# Interface edits in a nanobody designed against a VRR-NUC domain protein

The target is a VRR-NUC domain protein from Bacillota: MPRVKESEIEARLVRGVKALGGVAYKFVSPGNVGVPDRVVVLPGGRVIFVELKAEGGRLSPMQRQQLARLRRLGADACEVKSETGVARFLEECCNRLEGGDAQ

The starting binder is a nanobody (VHH): QLQLQESGPGLVKPSETLSLTCTVSGGSINRPVFTWGWIRQPPGKGLEWIGHIGYDGSTNYNPSLENRVTISVDTSKNQFSLKLSSVTAADTAVYYCARGLAFDDDPLRYDYRGQGTLVTVSS

Structure prediction before any mutation:
């Protein structure tokens, strides 16, 4: 059977974030190669930049650099790989919603 | 780390009810994006989906088993359970509890699964 495509992984993230009351907007920055695929906003205002990969996919050098830059600036930025990664990401989102957002 | 552990009798007499409990640790069962399921593998056969239950208590059962299956959740104990009535030797299998995404259409797709427990139906 064909492997689950990256676009399908992305759709699962979007649906899951919506189920939590959030939004996962497509993130586009013209002229800036390798920016993350989505910006996730959760209730309470938490923002997370997400780079999505299908199983077996790898970050390009530019994608790695963009994630590192965002993290150095203090932003939440992560790679979410495969269906398992989406489930784990959503679990982390639940933890943040239940535990509140402390400084 | 999320962990799922099956518990219950390993031997059940024909015509009686098979009863298993899944204890969830390292995560909450009461979350809207997850579904909690039971699957089984009879000796020498493939995996068979039994059913799953959502955070809101909604259930979906394999049509071939639905007349005999009840899945329930106890949020206070962070557990969910399987009851399979009127068992026969054909119900002998390794039973697994599992977690998946509530909006997933594939009933065998899970991100966490227990180690499994053998239940033998024998006189």
């Amino acid at each position: 059977m064909p492997r689950v495509k990256e676009s399908e992984i992305e759709a699962r993230l979007v649906r899951g974030v919506k189920a939590l009351g959030g939004v996962a907007y497509k993130f586009v920055s013209p002229g800036n190669v390798g920016v993350p695929d989505r910006v996730v906003v959760l209730p309470g205002g938490r923002v997370i930049f997400v780079e999505l990969k299908a199983e077996g996919g790898r970050l390009s050098p530019m994608q790695r650099q963009q994630l590192a830059r965002l993290r150095r600036l203090g932003a939440d930025a992560c790679e979410v790989k495969s269906e398992t990664g989406v489930a784990r990401f959503l679990e982390e989102c639940c933890n943040r919603l239940e535990g509140g957002d402390a400084q | 780390q999320l962990q799922l552990q099956e518990s219950g009798p390993g031997l059940v007499k024909p015509s009686e009810t098979l009863s298993l409990t899944c204890t969830v640790s390292g995560g909450s069962i009461n979350r809207p994006v997850f579904t909690w399921g039971w699957i089984r593998q009879p000796p020498g056969k493939g995996l068979e989906w039994i059913g799953h239950i959502g955070y809101d208590g909604s259930t979906n059962y394999n049509p071939s088993l639905e007349n005999r299956v009840t899945i329930s959740v106890d949020t206070s104990k962070n557990q969910f359970s399987l009851k399979l009535s009127s068992v026969t030797a054909a119900d002998t299998a390794v039973y697994y509890c599992a977690r998946g995404l509530a909006f997933d259409d594939d009933p065998l797709r899970y991100d966490y699964r227990g180690q499994g427990t053998l239940v033998t139906v024998s006189s």

The site is largely helical. One stretch of the target presents the basic R12 and R15 beside G16, A19 and L20. Another presents V86, A87, L90, C94 and N95 among the acidic E83, E91 and E98, and a loop adds V4. Residues are numbered sequentially along each chain, without an antibody numbering scheme. All structures and changes in binding come from a computational assessment of predicted interfaces, and none is measured. Each trial is compared with the working design, the best so far.

Trial 1. D104Y, in the binder's CDR3, is predicted to diminish binding. It exchanges a small acidic side chain for a large aromatic one. Neither the starting design nor the variant can be placed reliably on the target, so no contacts explain the result. The edit is dropped.

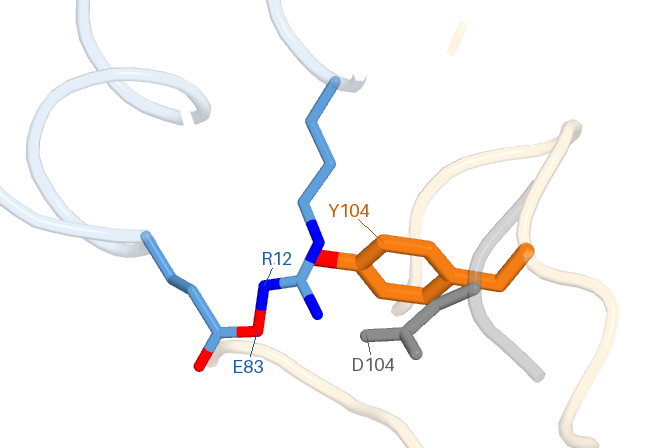
D104Y with target R12 and E83, showing the old side chain in gray, the new one in orange and the target's residues in blue. The close-ups each come from a single predicted structure, whose polar contacts are dashed; only those that persist from model to model count as bonds in the text.

Trial 2. For F103W + D104E, both in CDR3, the predicted effect is negative. Each edit keeps its residue's character while adding size, giving a broader ring system and a longer acid. The binder's placement remains uncertain, the two effects cannot be separated, and neither edit is kept.

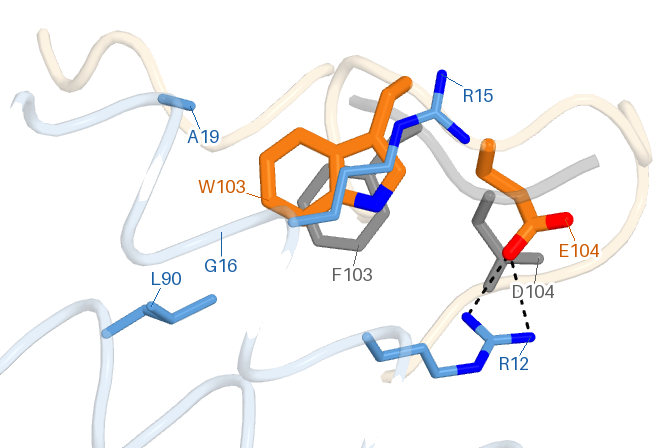
F103W + D104E with target R12, R15, G16, A19 and L90.

Trial 3. R31N + Y110F is predicted to diminish binding. CDR1 loses a positive charge and CDR3 a hydroxyl group, but without a dependable model of the complex, neither change can be tied to a contact. The starting sequence remains the working design.

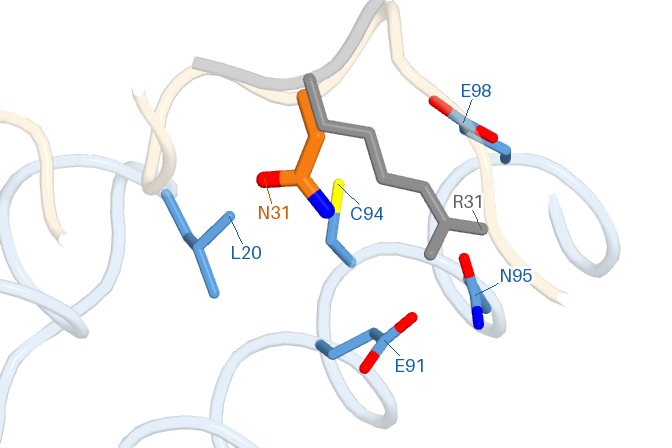
R31N with target L20, E91, C94, N95 and E98.

Trial 4. The predicted effect of V33P + R109K is negative. Proline restricts the CDR1 backbone, while lysine keeps the CDR3 charge with fewer options for hydrogen bonding. The interface is too poorly defined to show which matters, and both edits are discarded.

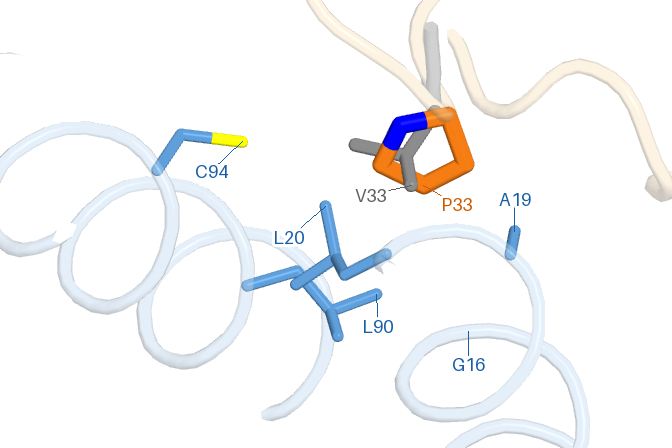
V33P with target G16, A19, L20, L90 and C94.

Trial 5. L101A + R109Q has a negative predicted effect. The pair trims a hydrophobic side chain and removes a positive charge, both in CDR3. Again there are no trustworthy contacts to interpret, and the working design is unchanged.

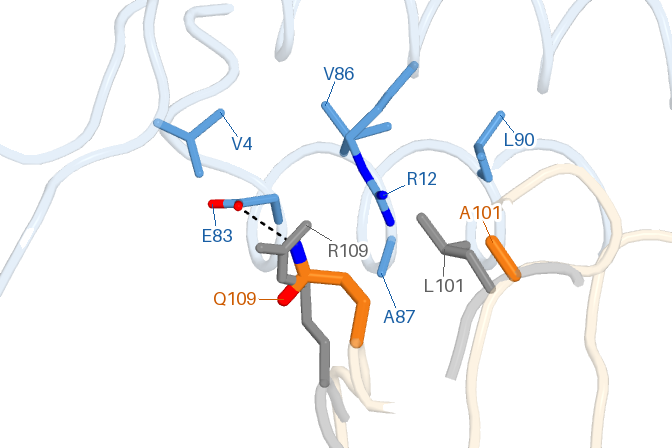
L101A + R109Q with target V4, R12, E83, V86, A87 and L90.

Trial 6. S28R + L101F is predicted to boost binding. The nanobody now takes up a defined position, with R28 in CDR1 forming a salt bridge to target E98, and F101 in CDR3 resting against target V86, A87 and L90. A long basic side chain plausibly suits the glutamate, and a broad ring the nonpolar patch, although this trial cannot divide the credit. Both edits enter the working design.

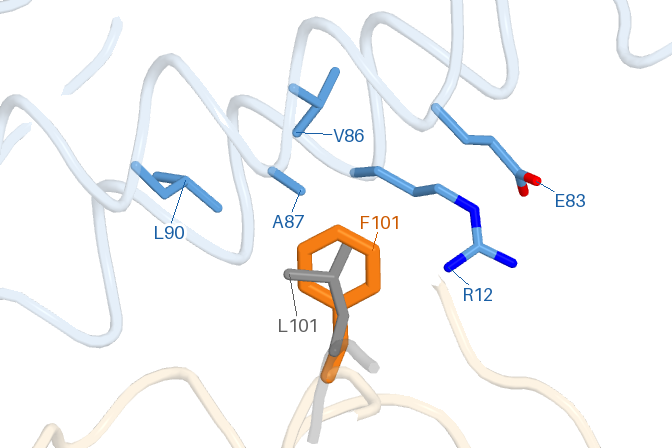
L101F with target R12, E83, V86, A87 and L90.

Trial 7. With F101Y + D104Q, the predicted effect is strongly negative. In the working design, F101 covers target V86, A87 and L90, and D104 makes a salt bridge with target R12. The variant has no reliable placement. A hydroxyl may be unwelcome on the nonpolar patch, and neutral glutamine cannot preserve the charge pair, so either edit could be responsible. Neither is retained.

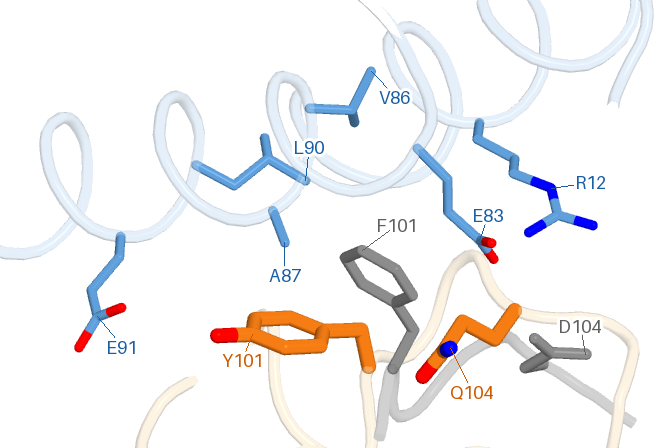
F101Y + D104Q with target R12, E83, V86, A87, L90 and E91.

Trial 8. D111H, in CDR3, is predicted to boost binding greatly. Both the old and new side chains lie against target A87, so that contact alone does not explain the gain. Elsewhere, binder F101 now reaches target R12, while binder D104 comes close to the like-charged target E83. Because target A87 is flanked by E83 and E91, a reasonable inference is that removing the aspartate relieves repulsion from an acidic surface. H111 is carried forward.

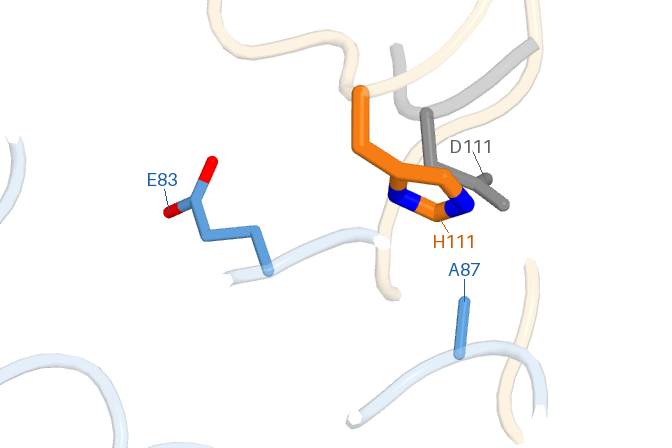
D111H with target E83 and A87.

Trial 9. R99K leaves predicted binding essentially unchanged. At this CDR3 position, lysine forms a salt bridge with target E91 just as arginine does, suggesting that the charge matters more than the shape of the group carrying it. The working design keeps R99.

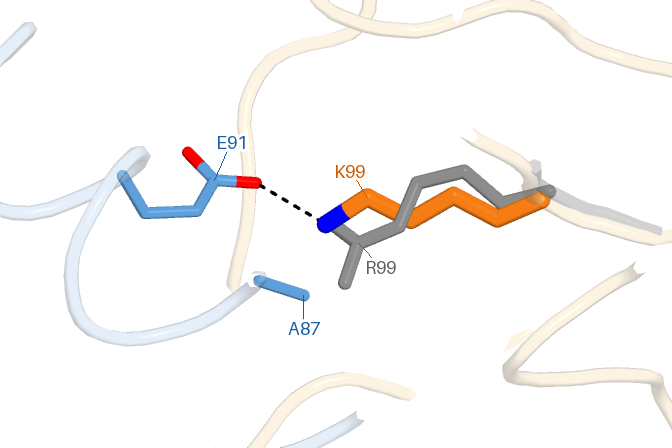
R99K with target A87 and E91.

Trial 10. R31F + F101L is predicted to diminish binding sharply. Binder R31 forms salt bridges with target E91 and E98, lies along C94 and hydrogen bonds to N95. F31 touches target E91, C94 and N95 but makes none of those polar bonds. Meanwhile, binder L101 only grazes target R12 and L90, where the ring spans R12, E83, V86, A87 and L90. Binder V33 gains contact with target C94, and binder D104 no longer sits close to target E83, but these changes apparently fail to compensate. Both edits are dropped.

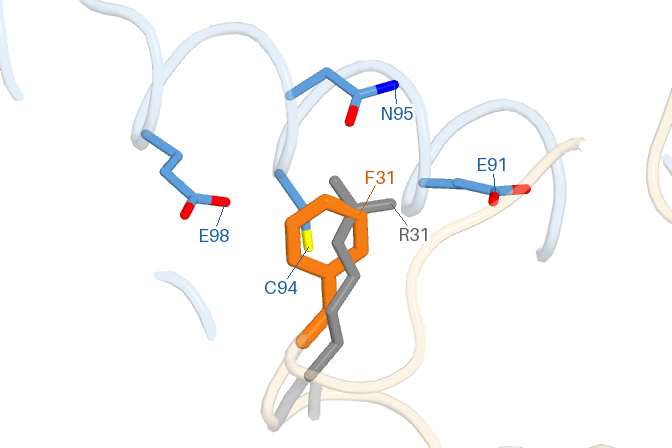
R31F with target E91, C94, N95 and E98.

Trial 11. The predicted effect of F34I, in CDR1, is strongly negative. The phenylalanine sits against target A87 and E91, and with isoleucine the complex is no longer well defined. Hydrophobicity alone seems insufficient here, perhaps because a shorter, branched side chain cannot cover the helix as a flat ring does. F34 stays.

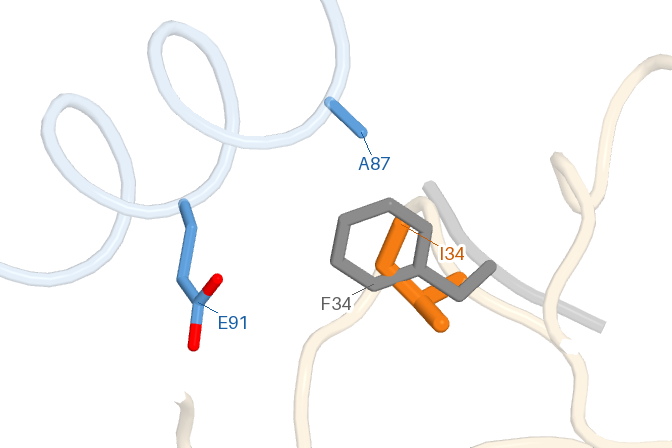
F34I with target A87 and E91.

Trial 12. R31H is predicted to diminish binding greatly. Histidine preserves the contact with target C94 and the hydrogen bond to N95, and binder P32 also comes to rest on target C94. The salt bridges to target E91 and E98 disappear, however. Since the edit is made alone, it points to arginine's charge and reach as the likely requirement, consistent with the losses in the pairs containing R31N and R31F. R31 is retained.

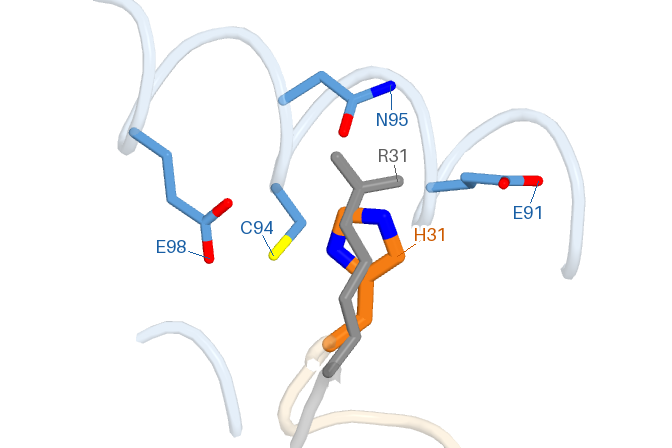
R31H with target E91, C94, N95 and E98.

Trial 13. F101V has a large negative predicted effect. The ring stretches from target R12 across E83, V86, A87 and L90, whereas the valine variant cannot be positioned with confidence. Valine is probably too small to link these two helical stretches. This isolates the importance of binder position 101, which remains phenylalanine.

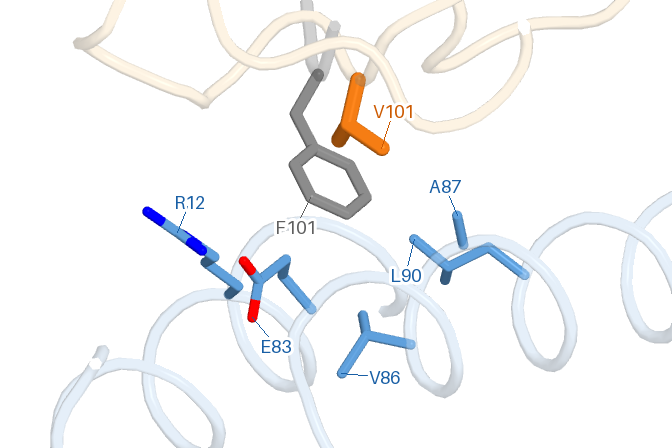
F101V with target R12, E83, V86, A87 and L90.

Trial 14. For G26E + F101L, the predicted effect is negative. Position 26 in CDR1 only brushes target E91, whether it is glycine or glutamate. Binder L101 keeps contact with target R12 but gives up E83, V86, A87 and L90, while binder R109 gains packing against target E83. The lost ring is the likelier cause, although an added acid near a glutamate may contribute. The pair is set aside.

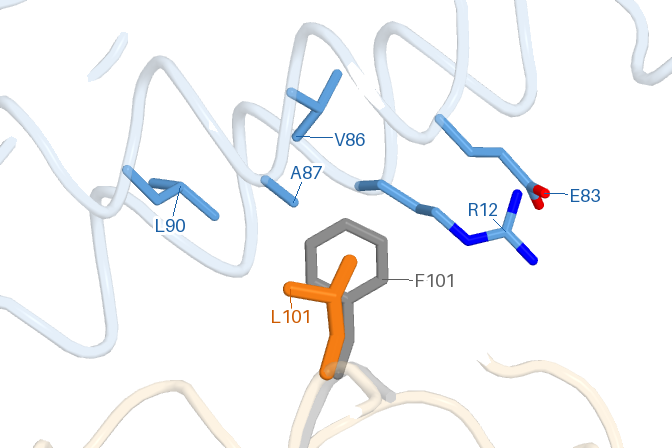
F101L with target R12, E83, V86, A87 and L90.

Trial 15. R28Y + V33L, both in CDR1, is predicted to diminish binding markedly. Tyrosine forfeits the salt bridge to target E98 and finds no lasting partner. Leucine keeps valine's contacts with target L20 and L90 and adds G16. Elsewhere, binder R109 settles against target R12, and binder F34 loses target A87. The cost could come from the missing charge pair, from extra bulk shifting the loop, or from both. Neither edit is kept.

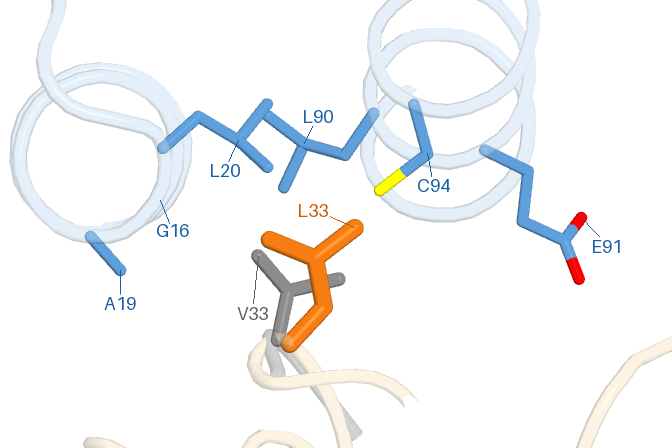
V33L with target G16, A19, L20, L90, E91 and C94.

Trial 16. F34Y + Y110I has a strongly negative predicted effect. In the working design, F34 rests on target A87 and E91, while Y110 in CDR3 scarcely reaches target M1. The variant's placement is uncertain. The added hydroxyl may fit poorly at position 34, but Y110 could also be supporting the shape of its loop. Both edits are discarded.

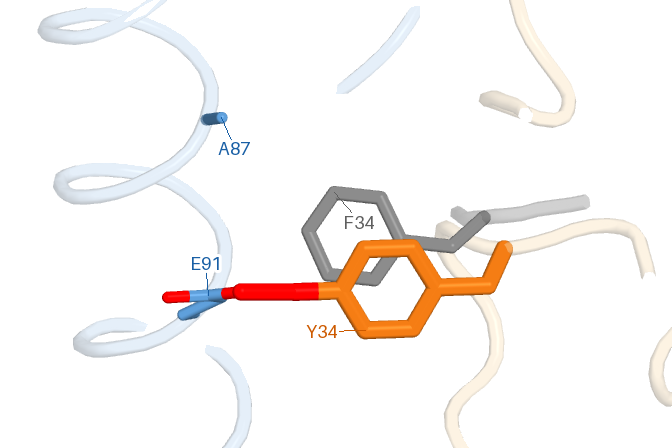
F34Y with target A87 and E91.

Trial 17. F34Y + H111P is predicted to diminish binding severely. Both edits replace residues that touch target A87, and no dependable interface remains. Proline removes the histidine ring and may distort CDR3. F34Y now appears in two unfavorable pairs, which casts suspicion on it without isolating its effect. The working design is unchanged.

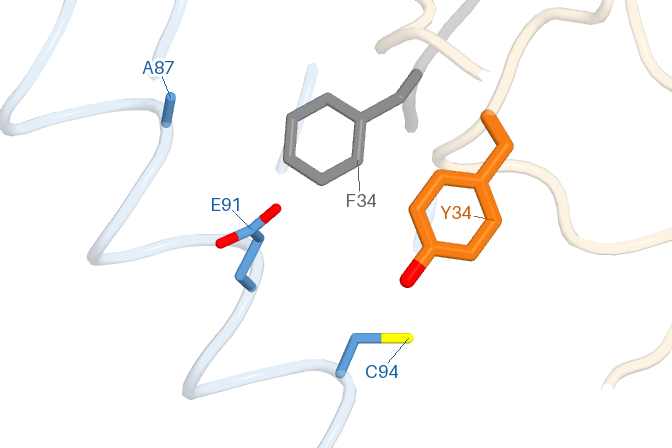
F34Y with target A87, E91 and C94.

Trial 18. The predicted effect of P32I + L108G is positive. In CDR1, proline skims target L20, and isoleucine only lightly touches A19 and L20. Position 108 in CDR3 has no persistent target contact before or after. The clearer gains lie elsewhere: binder R28 adds a backbone hydrogen bond to target E91, binder D105 forms a salt bridge with target R15, and binder H111 meets target E83. The edits may therefore act indirectly by letting the loops resettle, though their shares are unknown. Both are carried forward.

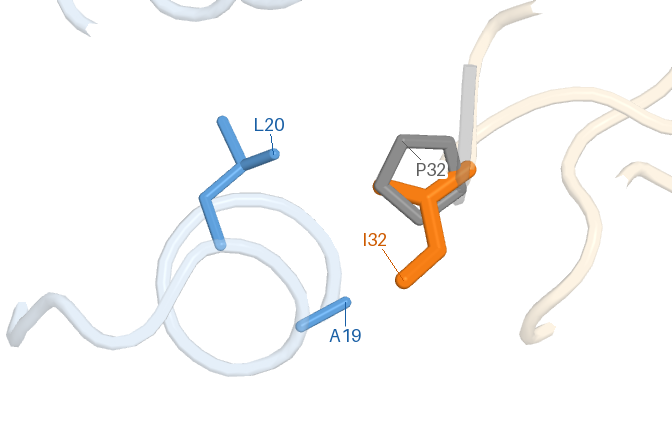
P32I with target A19 and L20.

The best design overall carries S28R + P32I + L101F + L108G + D111H. It has a confidently modelled interface and is predicted to bind far better than the starting nanobody.

Its sequence is: QLQLQESGPGLVKPSETLSLTCTVSGGRINRIVFTWGWIRQPPGKGLEWIGHIGYDGSTNYNPSLENRVTISVDTSKNQFSLKLSSVTAADTAVYYCARGFAFDDDPGRYHYRGQGTLVTVSS

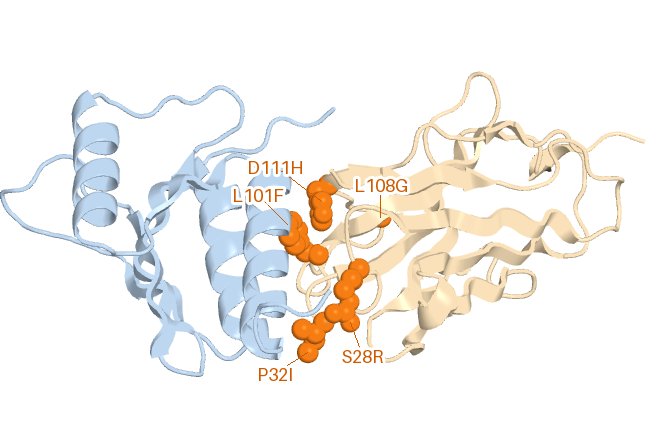
The whole final complex, with the target in pale blue, the binder in pale orange and the side chains that differ from the start as orange spheres.

Against this target, the predictions favor a binder that covers the nonpolar center of the site and pairs charges around it. Phenylalanine is preferred at binder position 101, over target V86, A87 and L90, and at position 34, against target A87 and E91. Binder V33 and F103 extend this packing toward target L20 and G16, although neither is varied alone.

The target's E91 and E98 favor basic partners: arginine at binder position 31, probably arginine at 28, and either arginine or lysine at 99. Beside target E83 and A87, histidine is much preferred to aspartate at binder position 111. Binder D104, D105 and R109 pair with target R12, R15 and E83 respectively, though D104 and R109 each also lie near a like charge.

The predictions argue most clearly against smaller aliphatic side chains at binder positions 34 and 101, loss of the salt bridges at 31, and aspartate at 111. Tyrosine at 28, 34 or 101 and proline at 33 or 111 also look best avoided, but that evidence comes only from paired edits.